Mutating a Minibinder Against a DUF222 Domain-Containing Protein

The target was a DUF222 domain-containing protein from Nocardioides immobilis.

Target sequence: MIRTGIYWQREVYDLARSAYVADLDATPAGPAFFVDWLRCALDEHAARTPEARADRAANLPEVTAGCGFNQMYPLPAGLLEQVKEAITEDRKQLGRASSRSAFAREAVLVAVEAARRRRGGTLPPPNQLPNRRPRRYP

Starting minibinder, the first parent sequence: SDEEMKRLLRNFVERNLRQIREEYKQMGPPEVGSPEFYEAAGKDIYENGADMVDAIVEDNGLSEEDAERFKEFLKEIIKEVIEEAKQ

Predicted starting complex, target first:
Amino acid sequence: MIRTGIYWQREVYDLARSAYVADLDATPAGPAFFVDWLRCALDEHAARTPEARADRAANLPEVTAGCGFNQMYPLPAGLLEQVKEAITEDRKQLGRASSRSAFAREAVLVAVEAARRRRGGTLPPPNQLPNRRPRRYP
Amino acid sequence: SDEEMKRLLRNFVERNLRQIREEYKQMGPPEVGSPEFYEAAGKDIYENGADMVDAIVEDNGLSEEDAERFKEFLKEIIKEVIEEAKQ
């Protein structure tokens, strides 16, 4: 696990937490922690082709920039390499520039839309985190 | 402004050095306070801080030149905070 920072916009972070809660409530095998949800979102987006990432990004609802903040997460080295490779592919093939944090925010918004569709168009409030799941770091 | 950025970067560096110190106390080598510890901590903080600078520059429509200047601030601040921690 590698200590990894993501610079969030508040609205994006709140949407991610709402989607995490929705996915956590939807299955008994849901993500145990937010970082597990985040890791899945990153993995799925990094596995897409450059064209699929760009297409998904173009269809996202607009998010207003708010005050930003940084948070640190333990992420697998292999995942970070995949993210770095995906960023490079996007730049070389499509001319899309992206920081790691911008890539992560895009990946999260794509996963948020998927969670919204699974729940029939709504998400729980972002400030409600479940207290029933164990909190463990691998 | 440059002053606001320097203050943000210093808070980031100080907070992250504190977090890294706590993690290394729990996780083993390198030993907290060793030259190897400070080398690893400095690298970690710079890599993540540089990404934060890039994100902030992008979000505010600033130039690549601004990003490079802020990364130089980051390098200087990391040196200062580490030197203070060694005392």
């Amino acid at each position: 696990m590698i200590r990894t920072g993501i610079y969030w916009q508040r609205e994006v972070y709140d949407l991610a937490r709402s989607a995490y809660v929705a996915d956590l409530d939807a299955t008994p095998a849901g993500p145990a922690f937010f970082v597990d949800w985040l890791r899945c979102a990153l993995d799925e987006h990094a596995a897409r082709t450059p064209e699929a990432r760009a297409d998904r990004a173009a269809n996202l609802p607009e998010v207003t920039a708010g005050c930003g903040f940084n948070q640190m997460y333990p992420l697998p080295a292999g995942l970070l390499e995949q993210v770095k490779e995906a960023i490079t592919e996007d730049r070389k093939q499509l001319g899309r520039a992206s920081s790691r944090s911008a890539f992560a925010r895009e990946a999260v918004l794509v996963a948020v839309e998927a969670a919204r569709r699974r729940r029939g168009g709504t998400l729980p409030p972002p400030n409600q985190l479940p207290n029933r799941r164990p909190r463990r770091y691998p | 402004s440059d002053e606001e950025m320097k203050r943000l970067l210093r808070n980031f560096v100080e907070r992250n050095l504190r977090q890294i110190r706590e993690e290394y106390k729990q996780m083993g080598p390198p030993e907290v306070g060793s030259p190897e510890f400070y080398e690893a901590a400095g690298k970690d903080i710079y890599e993540n801080g540089a990404d934060m600078v890039d994100a902030i520059v992008e979000d505010n429509g600033l130039s690549e030149e601004d990003a490079e200047r802020f990364k130089e601030f980051l390098k200087e601040i990391i040196k200062e905070v580490i030197e203070e921690a060694k005392q």

Every structure and every effect on binding described here was computed by a prediction model, so each is a reasonable guess, not a laboratory result.

1. The first candidate carried four mutations: R15F on helix 1, and M52I, A55V and E58M on helix 2. Together they were predicted to weaken binding, so the parent sequence stayed. Ile52 still packed against the target's Tyr7 and Asn70, as Met52 had. Val55 packed on target Ser101 where Ala55 had packed on Tyr7, and Met58 gained packing on target Ser98 and Ala102. Phe15 found no lasting partner. Binder Asn48, although not mutated, lost its hydrogen bond to the backbone of target Arg3 and its packing on Thr4. Those losses may have outweighed the extra greasy contact.

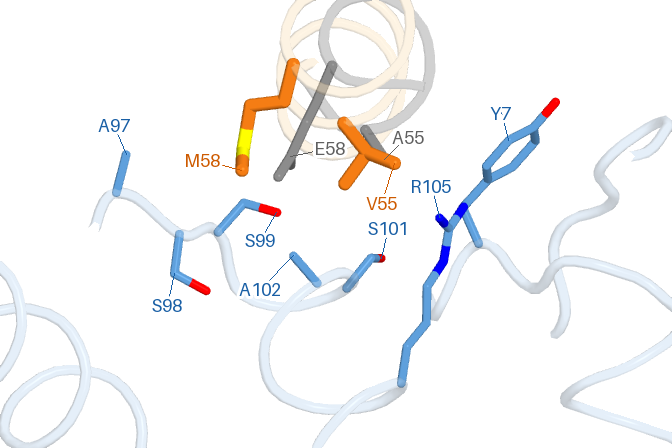
Close-up of A55V and E58M, with the old side chains gray, the new ones orange and the target's residues, including Tyr7, Ser98, Ser101 and Ala102, blue. The close-ups each come from a single predicted structure, whose polar contacts are dashed; the text counts only contacts that most of the models share.

2. The next candidate paired D51Q with M52Q, neighbors on helix 2. It was expected to hurt binding badly, and the parent sequence was kept. In the parent, the side chain of Asp51 formed a salt bridge with target Arg100 and hydrogen bonds to Ser101 and to the backbone of both residues, while Met52 packed on Tyr7 and Asn70. The model settled on no reliable pose for the variant, so its new contacts are unknown. Glutamine is polar but uncharged, so it probably could not replace the salt bridge.

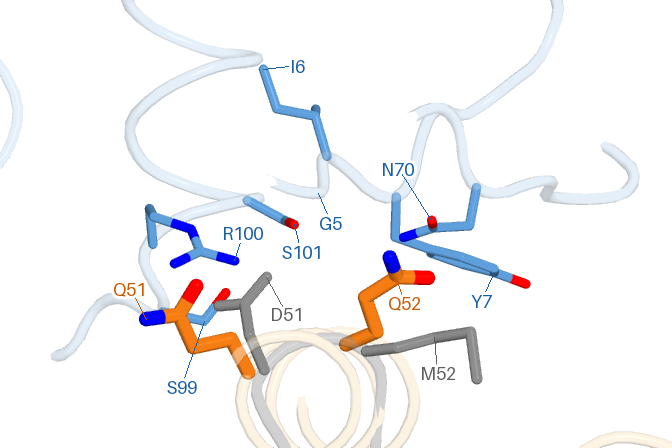
Close-up of D51Q and M52Q laid onto the earlier design's pose, with target residues including Tyr7, Asn70, Arg100 and Ser101.

3. N48Q and M52I, both on helix 2, came together next. The predicted loss of binding was large, and the parent sequence did not change. Asn48 had been a hub: its side chain hydrogen-bonded to the backbone of target Arg3 and Gly5 and to Arg100, and it packed on Thr4 and Met72. Gln48 has the same amide on a longer side chain, which may not fit the same space. The binding pose was too uncertain to check this, or to separate the two mutations.

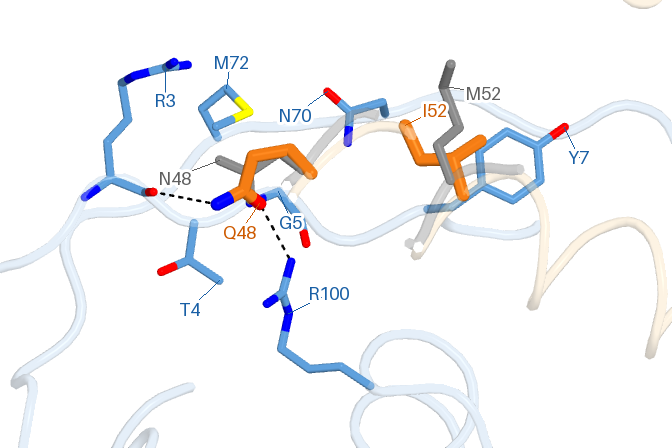
Close-up of N48Q and M52I, with target residues including Arg3, Gly5, Tyr7, Asn70 and Arg100.

4. This candidate combined E23M on helix 1 with D51E, A55V and D59N on helix 2. Binding was predicted to be much weaker, leaving the parent sequence in place. Glu23 and Asp59 had formed salt bridges with target Arg3 and Arg105, Asp51 had held Arg100 and Ser101, and Ala55 had packed on Tyr7. Met23 and Asn59 carry no charge, so two salt bridges were presumably lost. With no dependable pose, the share owed to D51E or A55V stays open.

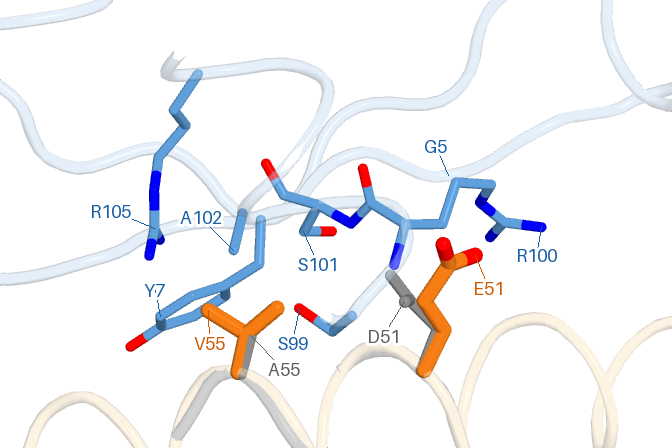
Close-up of D51E and A55V laid onto the earlier design's pose, with target residues including Tyr7, Arg100, Ser101 and Arg105.

5. Here the mutations were R15H on helix 1 and A55D on helix 2. They were expected to hurt a great deal, and the parent sequence carried on. Arg15 had made only slight contact with target Asn70, whereas Ala55 had packed on the ring of Tyr7. Asp55 puts a charge where a small nonpolar side chain had been, a plausible source of trouble, though the model gave no trustworthy pose to confirm it.

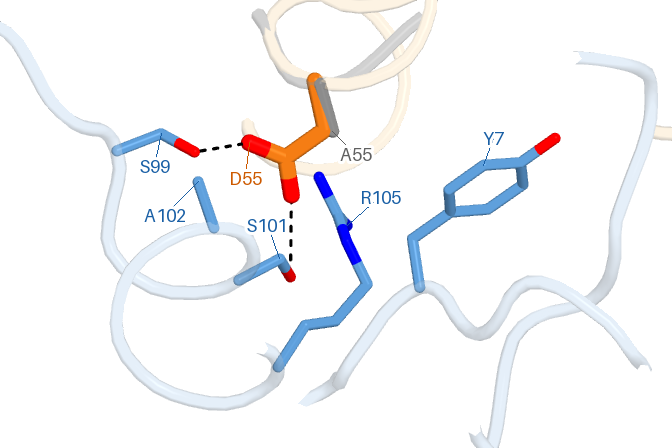
Close-up of A55D, with target residues including Tyr7, Ser101 and Arg105.

6. N16R on helix 1 was joined by M52L on helix 2. The pair was predicted to weaken binding severely, so the parent sequence remained. Asn16 had hydrogen-bonded to target Arg3 and packed against it, and Met52 had covered Tyr7 and Asn70. Arg16 would bring a second positive charge toward Arg3, and like charges repel. That is a likely contributor, but the uncertain pose leaves the effect of Leu52 unresolved.

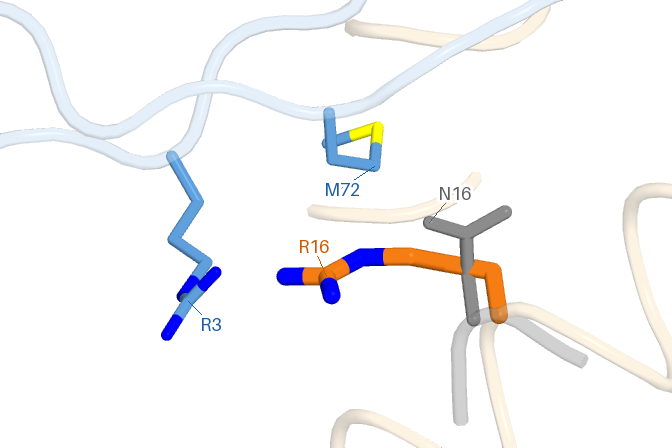
Close-up of N16R, with target residues Arg3 and Met72.

7. Four mutations followed: R15Q on helix 1, and N48F, D51A and E58L on helix 2. The set was expected to hurt binding strongly and was not carried forward. It replaced both Asn48, which had bonded to target Arg3, Gly5 and Arg100, and Asp51, which had held Arg100 and Ser101. Neither Phe48 nor Ala51 has a polar side chain, so those hydrogen bonds presumably could not form. The minor contacts of Arg15 and Glu58 were altered too, and no firm pose emerged.

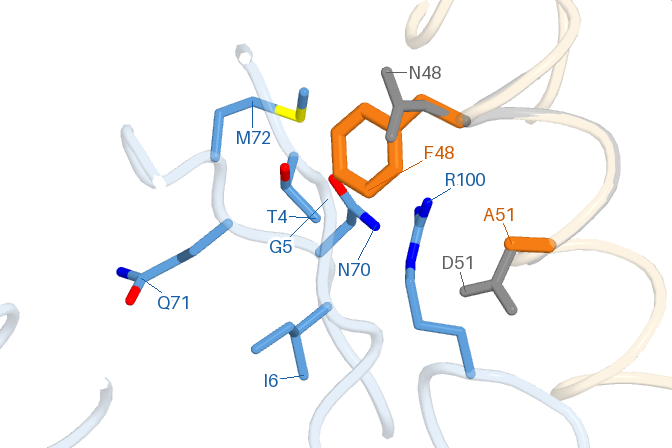
Close-up of N48F and D51A laid onto the earlier design's pose, with target residues including Thr4, Gly5, Met72 and Arg100.

8. N16D on helix 1 was tried with D44S, N48K and M52G on helix 2. A large loss of binding was predicted, and the parent sequence held its place. Asp44 had packed on target Arg3 and formed a salt bridge with it; Asn16 had also contacted Arg3, Asn48 had linked Arg3, Gly5 and Arg100, and Met52 had packed on Tyr7 and Asn70. Lys48 would add positive charge near two target arginines, which may have been unfavorable. No clear pose shows which change mattered most.

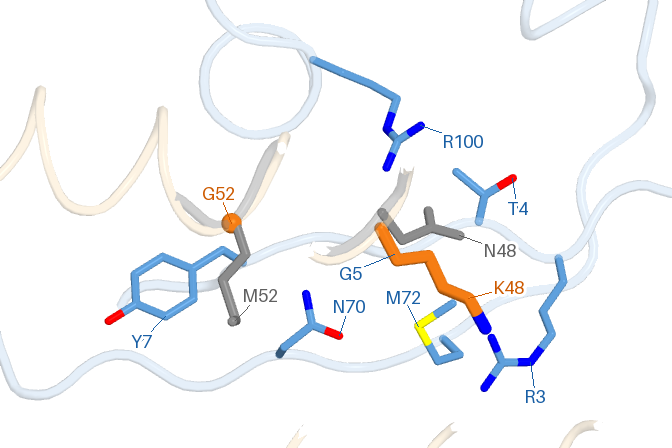
Close-up of N48K and M52G laid onto the earlier design's pose, with target residues including Arg3, Tyr7, Asn70 and Arg100.

9. The mutations were I20P on helix 1 and D51S, M52A and E58D on helix 2. Together they were predicted to weaken binding drastically, and the parent sequence was retained. Ile20 had packed on target Arg3, Asp51 had gripped Arg100 and Ser101, and Met52 had covered Tyr7 and Asn70. Proline tends to disrupt helices, so Pro20 may have disturbed helix 1 itself. The pose was unreliable, and the other three changes could have contributed.

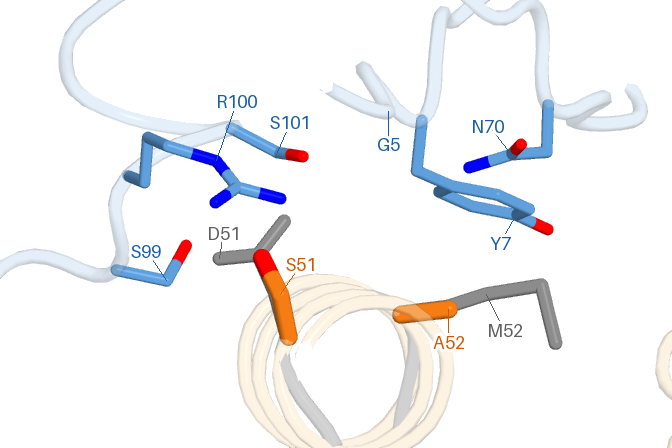
Close-up of D51S and M52A laid onto the earlier design's pose, with target residues including Tyr7, Asn70, Arg100 and Ser101.

10. E39D on helix 2 came with D66K on helix 3. This candidate was predicted to strengthen binding, and it became the new parent sequence. Neither position had a steady contact with the target before or after the change. The contacts therefore do not explain the gain, and the two mutations cannot be credited separately.

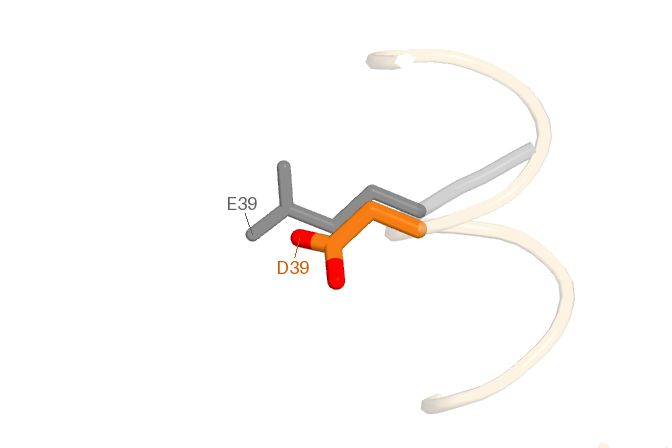
Close-up of E39D, with no target residue near enough to be drawn.

11. Built on that new parent, the next candidate held Q19D and I20Y on helix 1, and D51Y and A55T on helix 2. It was expected to be far poorer at binding, so the parent sequence stayed put. Gln19 and Ile20 had both met target Arg3, Asp51 had bonded to Arg100 and Ser101, and Ala55 had packed on Tyr7. Tyr51 is bulky and lacks aspartate's negative charge, so the salt bridge with Arg100 was probably lost. The model offered no convincing pose.

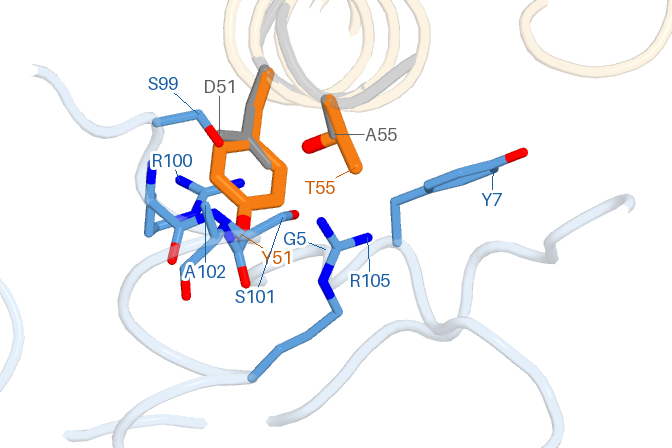
Close-up of D51Y and A55T laid onto the earlier design's pose, with target residues including Tyr7, Arg100, Ser101 and Arg105.

12. N16K, Q19W and E23D on helix 1 were combined with M52P on helix 2. Binding was predicted to suffer greatly, and the parent sequence was unchanged. The three helix 1 residues had all engaged target Arg3, through hydrogen bonds from Asn16 and Gln19 and a salt bridge from Glu23. Lys16 would place positive charge beside that arginine, a probable source of repulsion. Pro52 also replaced the methionine that had packed on Tyr7 and Asn70, and the pose was too unsure to divide the blame.

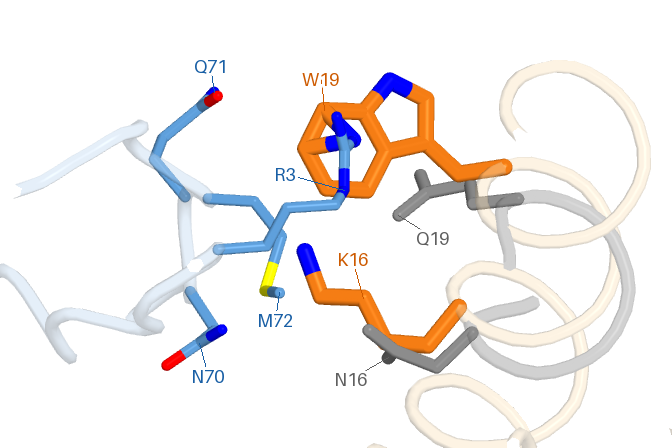
Close-up of N16K and Q19W, with target residues Arg3, Asn70, Gln71 and Met72.

13. This set was N16S and E23Q on helix 1, with D51E and D59E on helix 2. The expected harm was large, and the parent sequence persisted. Asn16 and Glu23 had contacted target Arg3, Asp51 had held Arg100 and Ser101, and Asp59 had paired with Arg105. Glu51 keeps the negative charge but is longer than aspartate, so charge alone may not be enough there. Without a solid pose, that remains a suggestion.

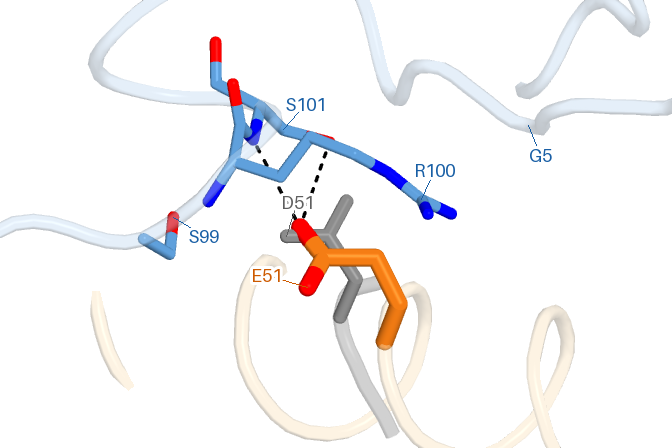
Close-up of D51E, with target residues Gly5, Ser99, Arg100 and Ser101.

14. Four mutations came next: S1G in the leading loop, Q19E on helix 1, and A50S and V57A on helix 2. They were predicted to strengthen binding, and this candidate became the parent sequence. Where Gln19 had hydrogen-bonded to target Arg3, Glu19 formed a salt bridge with it, a sensible match of opposite charges. Unmutated Glu58 also gained a hydrogen bond to target Ser99. The other three positions had no steady target contact, and since all four changed at once, Q19E cannot claim the gain alone.

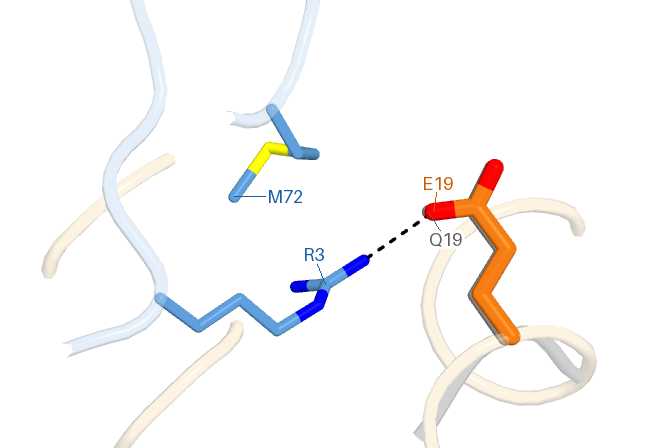
Close-up of Q19E, with target residues Arg3 and Met72.

15. E23N on helix 1 and D44F on helix 2 were added to the new parent. They were predicted to weaken binding sharply, so the parent sequence was kept. Position 23 now only grazed target Arg3, before and after the change. Phe44 still packed on Arg3 and added Met72, but without a charge it could not keep Asp44's salt bridge. Binder Asn16 and Ile20 also lost their contacts with Arg3, so the damage probably centered on that arginine.

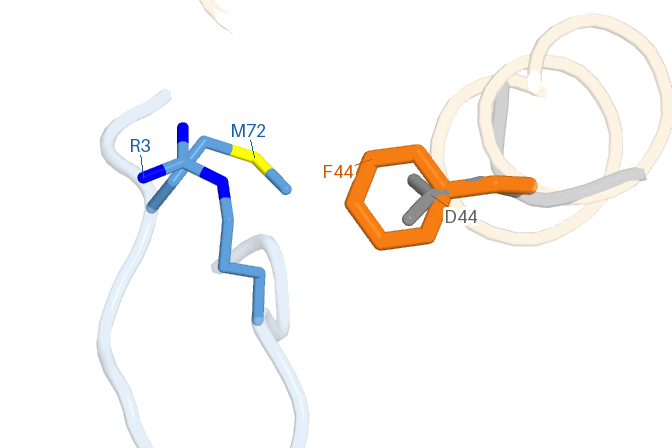
Close-up of D44F, with target residues Arg3 and Met72.

16. E22Y and M27P on helix 1 joined D51S and I56V on helix 2. The group was expected to hurt binding severely, and the parent sequence survived. Val56 packed on target Tyr7 just as Ile56 had, and positions 22 and 27 had no steady contact either way. Ser51 kept only faint touches on Gly5, Arg100 and Ser101. Being small and uncharged, it probably could not replace Asp51's bonds, although Pro27 may also have disturbed its helix.

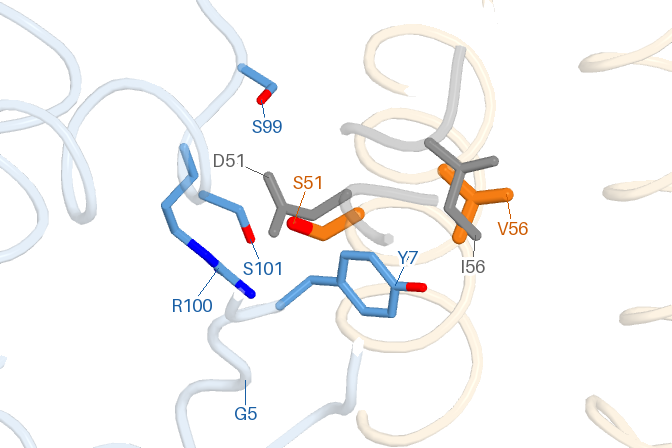
Close-up of D51S and I56V, with target residues including Tyr7, Arg100 and Ser101.

17. The mutations here were E19K on helix 1 and D51N, E58D and D59N on helix 2. A large drop in binding was predicted, leaving the parent sequence as it was. Glu19, Asp51 and Asp59 had formed salt bridges with target Arg3, Arg100 and Arg105, while Glu58 had bonded to Ser99. Asn51 is close to aspartate in size but has no charge, and Lys19 reverses a charge, so the electrostatic match was presumably spoiled. The model reached no confident arrangement.

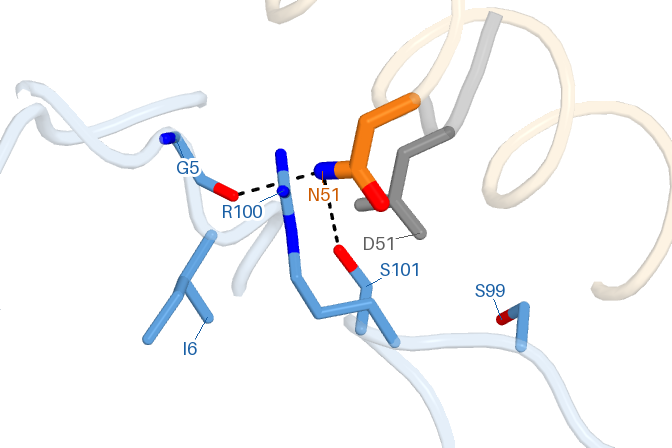
Close-up of D51N, with target residues including Ser99, Arg100 and Ser101.

18. E22D, E23Q and M27N on helix 1 were tested with A55G on helix 2. Binding was predicted to be weaker, and the parent sequence was not replaced. There were gains: Gln23 packed on target Arg3, Glu58 formed a salt bridge with Arg105, and Asp59 hydrogen-bonded to Tyr7 and packed on it. Yet Gly55, which has no side chain beyond a hydrogen, scarcely met Tyr7, and binder Phe12, Asn48 and Met52 lost packing on Asn70, Thr4 and Tyr7 respectively. The lost packing may have counted for more.

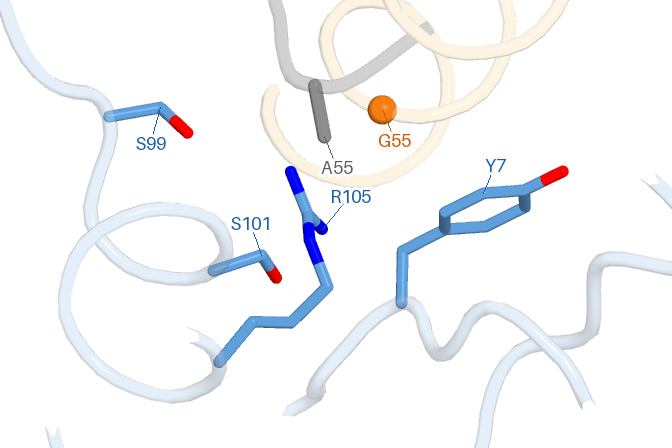
Close-up of A55G, with target residues Tyr7, Ser99, Ser101 and Arg105.

19. The last candidate had E19N on helix 1 and D51L, M52F and D54H on helix 2. It was expected to bind much more weakly, and the parent sequence stood. Glu19 and Asp51 had paired with target Arg3 and Arg100, Met52 had packed on Tyr7 and Asn70, and Asp54 had lightly touched Ser99. Asn19 and Leu51 are both uncharged, so both salt bridges were presumably lost. The pose was again unclear, and the effect of Phe52 cannot be isolated.

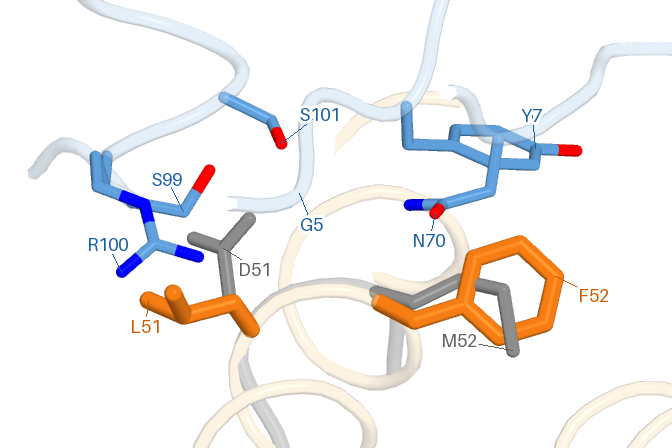
Close-up of D51L and M52F laid onto the earlier design's pose, with target residues including Tyr7, Asn70, Arg100 and Ser101.

The best design overall was therefore candidate 14, which combined E39D and D66K with S1G, Q19E, A50S and V57A. It was predicted to bind far more strongly than the starting design.

Final design: GDEEMKRLLRNFVERNLREIREEYKQMGPPEVGSPEFYDAAGKDIYENGSDMVDAIAEDNGLSEEKAERFKEFLKEIIKEVIEEAKQ

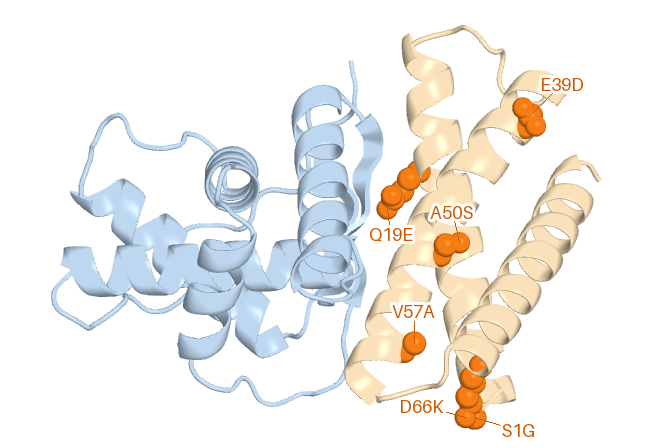
The whole final complex, with the target pale blue, the binder pale orange and the side chains that differ from the start shown as orange spheres.

What the predictions favor is a binder whose acidic and polar side chains meet the target's arginines, beside a compact nonpolar patch over Tyr7. Asp51 looks central: glutamate, glutamine, asparagine, serine, alanine, tyrosine and leucine all appeared in strongly disfavored candidates, though always with other mutations. Asn48 also looks hard to replace, with glutamine, phenylalanine and lysine faring badly in company. Around target Arg3, the model favors acids at 19 and 44 and asparagine at 16; positive charge at 16 or 19 is best avoided. Asp59 suits Arg105, while the need for Glu23 is less certain because its contact became slight. Over Tyr7, methionine at 52 and alanine at 55 are the safest choices. Isoleucine at 52 kept its packing once, but no replacement at either position appeared in an improved candidate. Proline within these helices is a poor bet. Finally, positions away from the target deserve attention, since E39D and D66K came with a predicted gain that contacts cannot explain. As most mutations were tested in groups, these are preferences to test one at a time, not settled rules.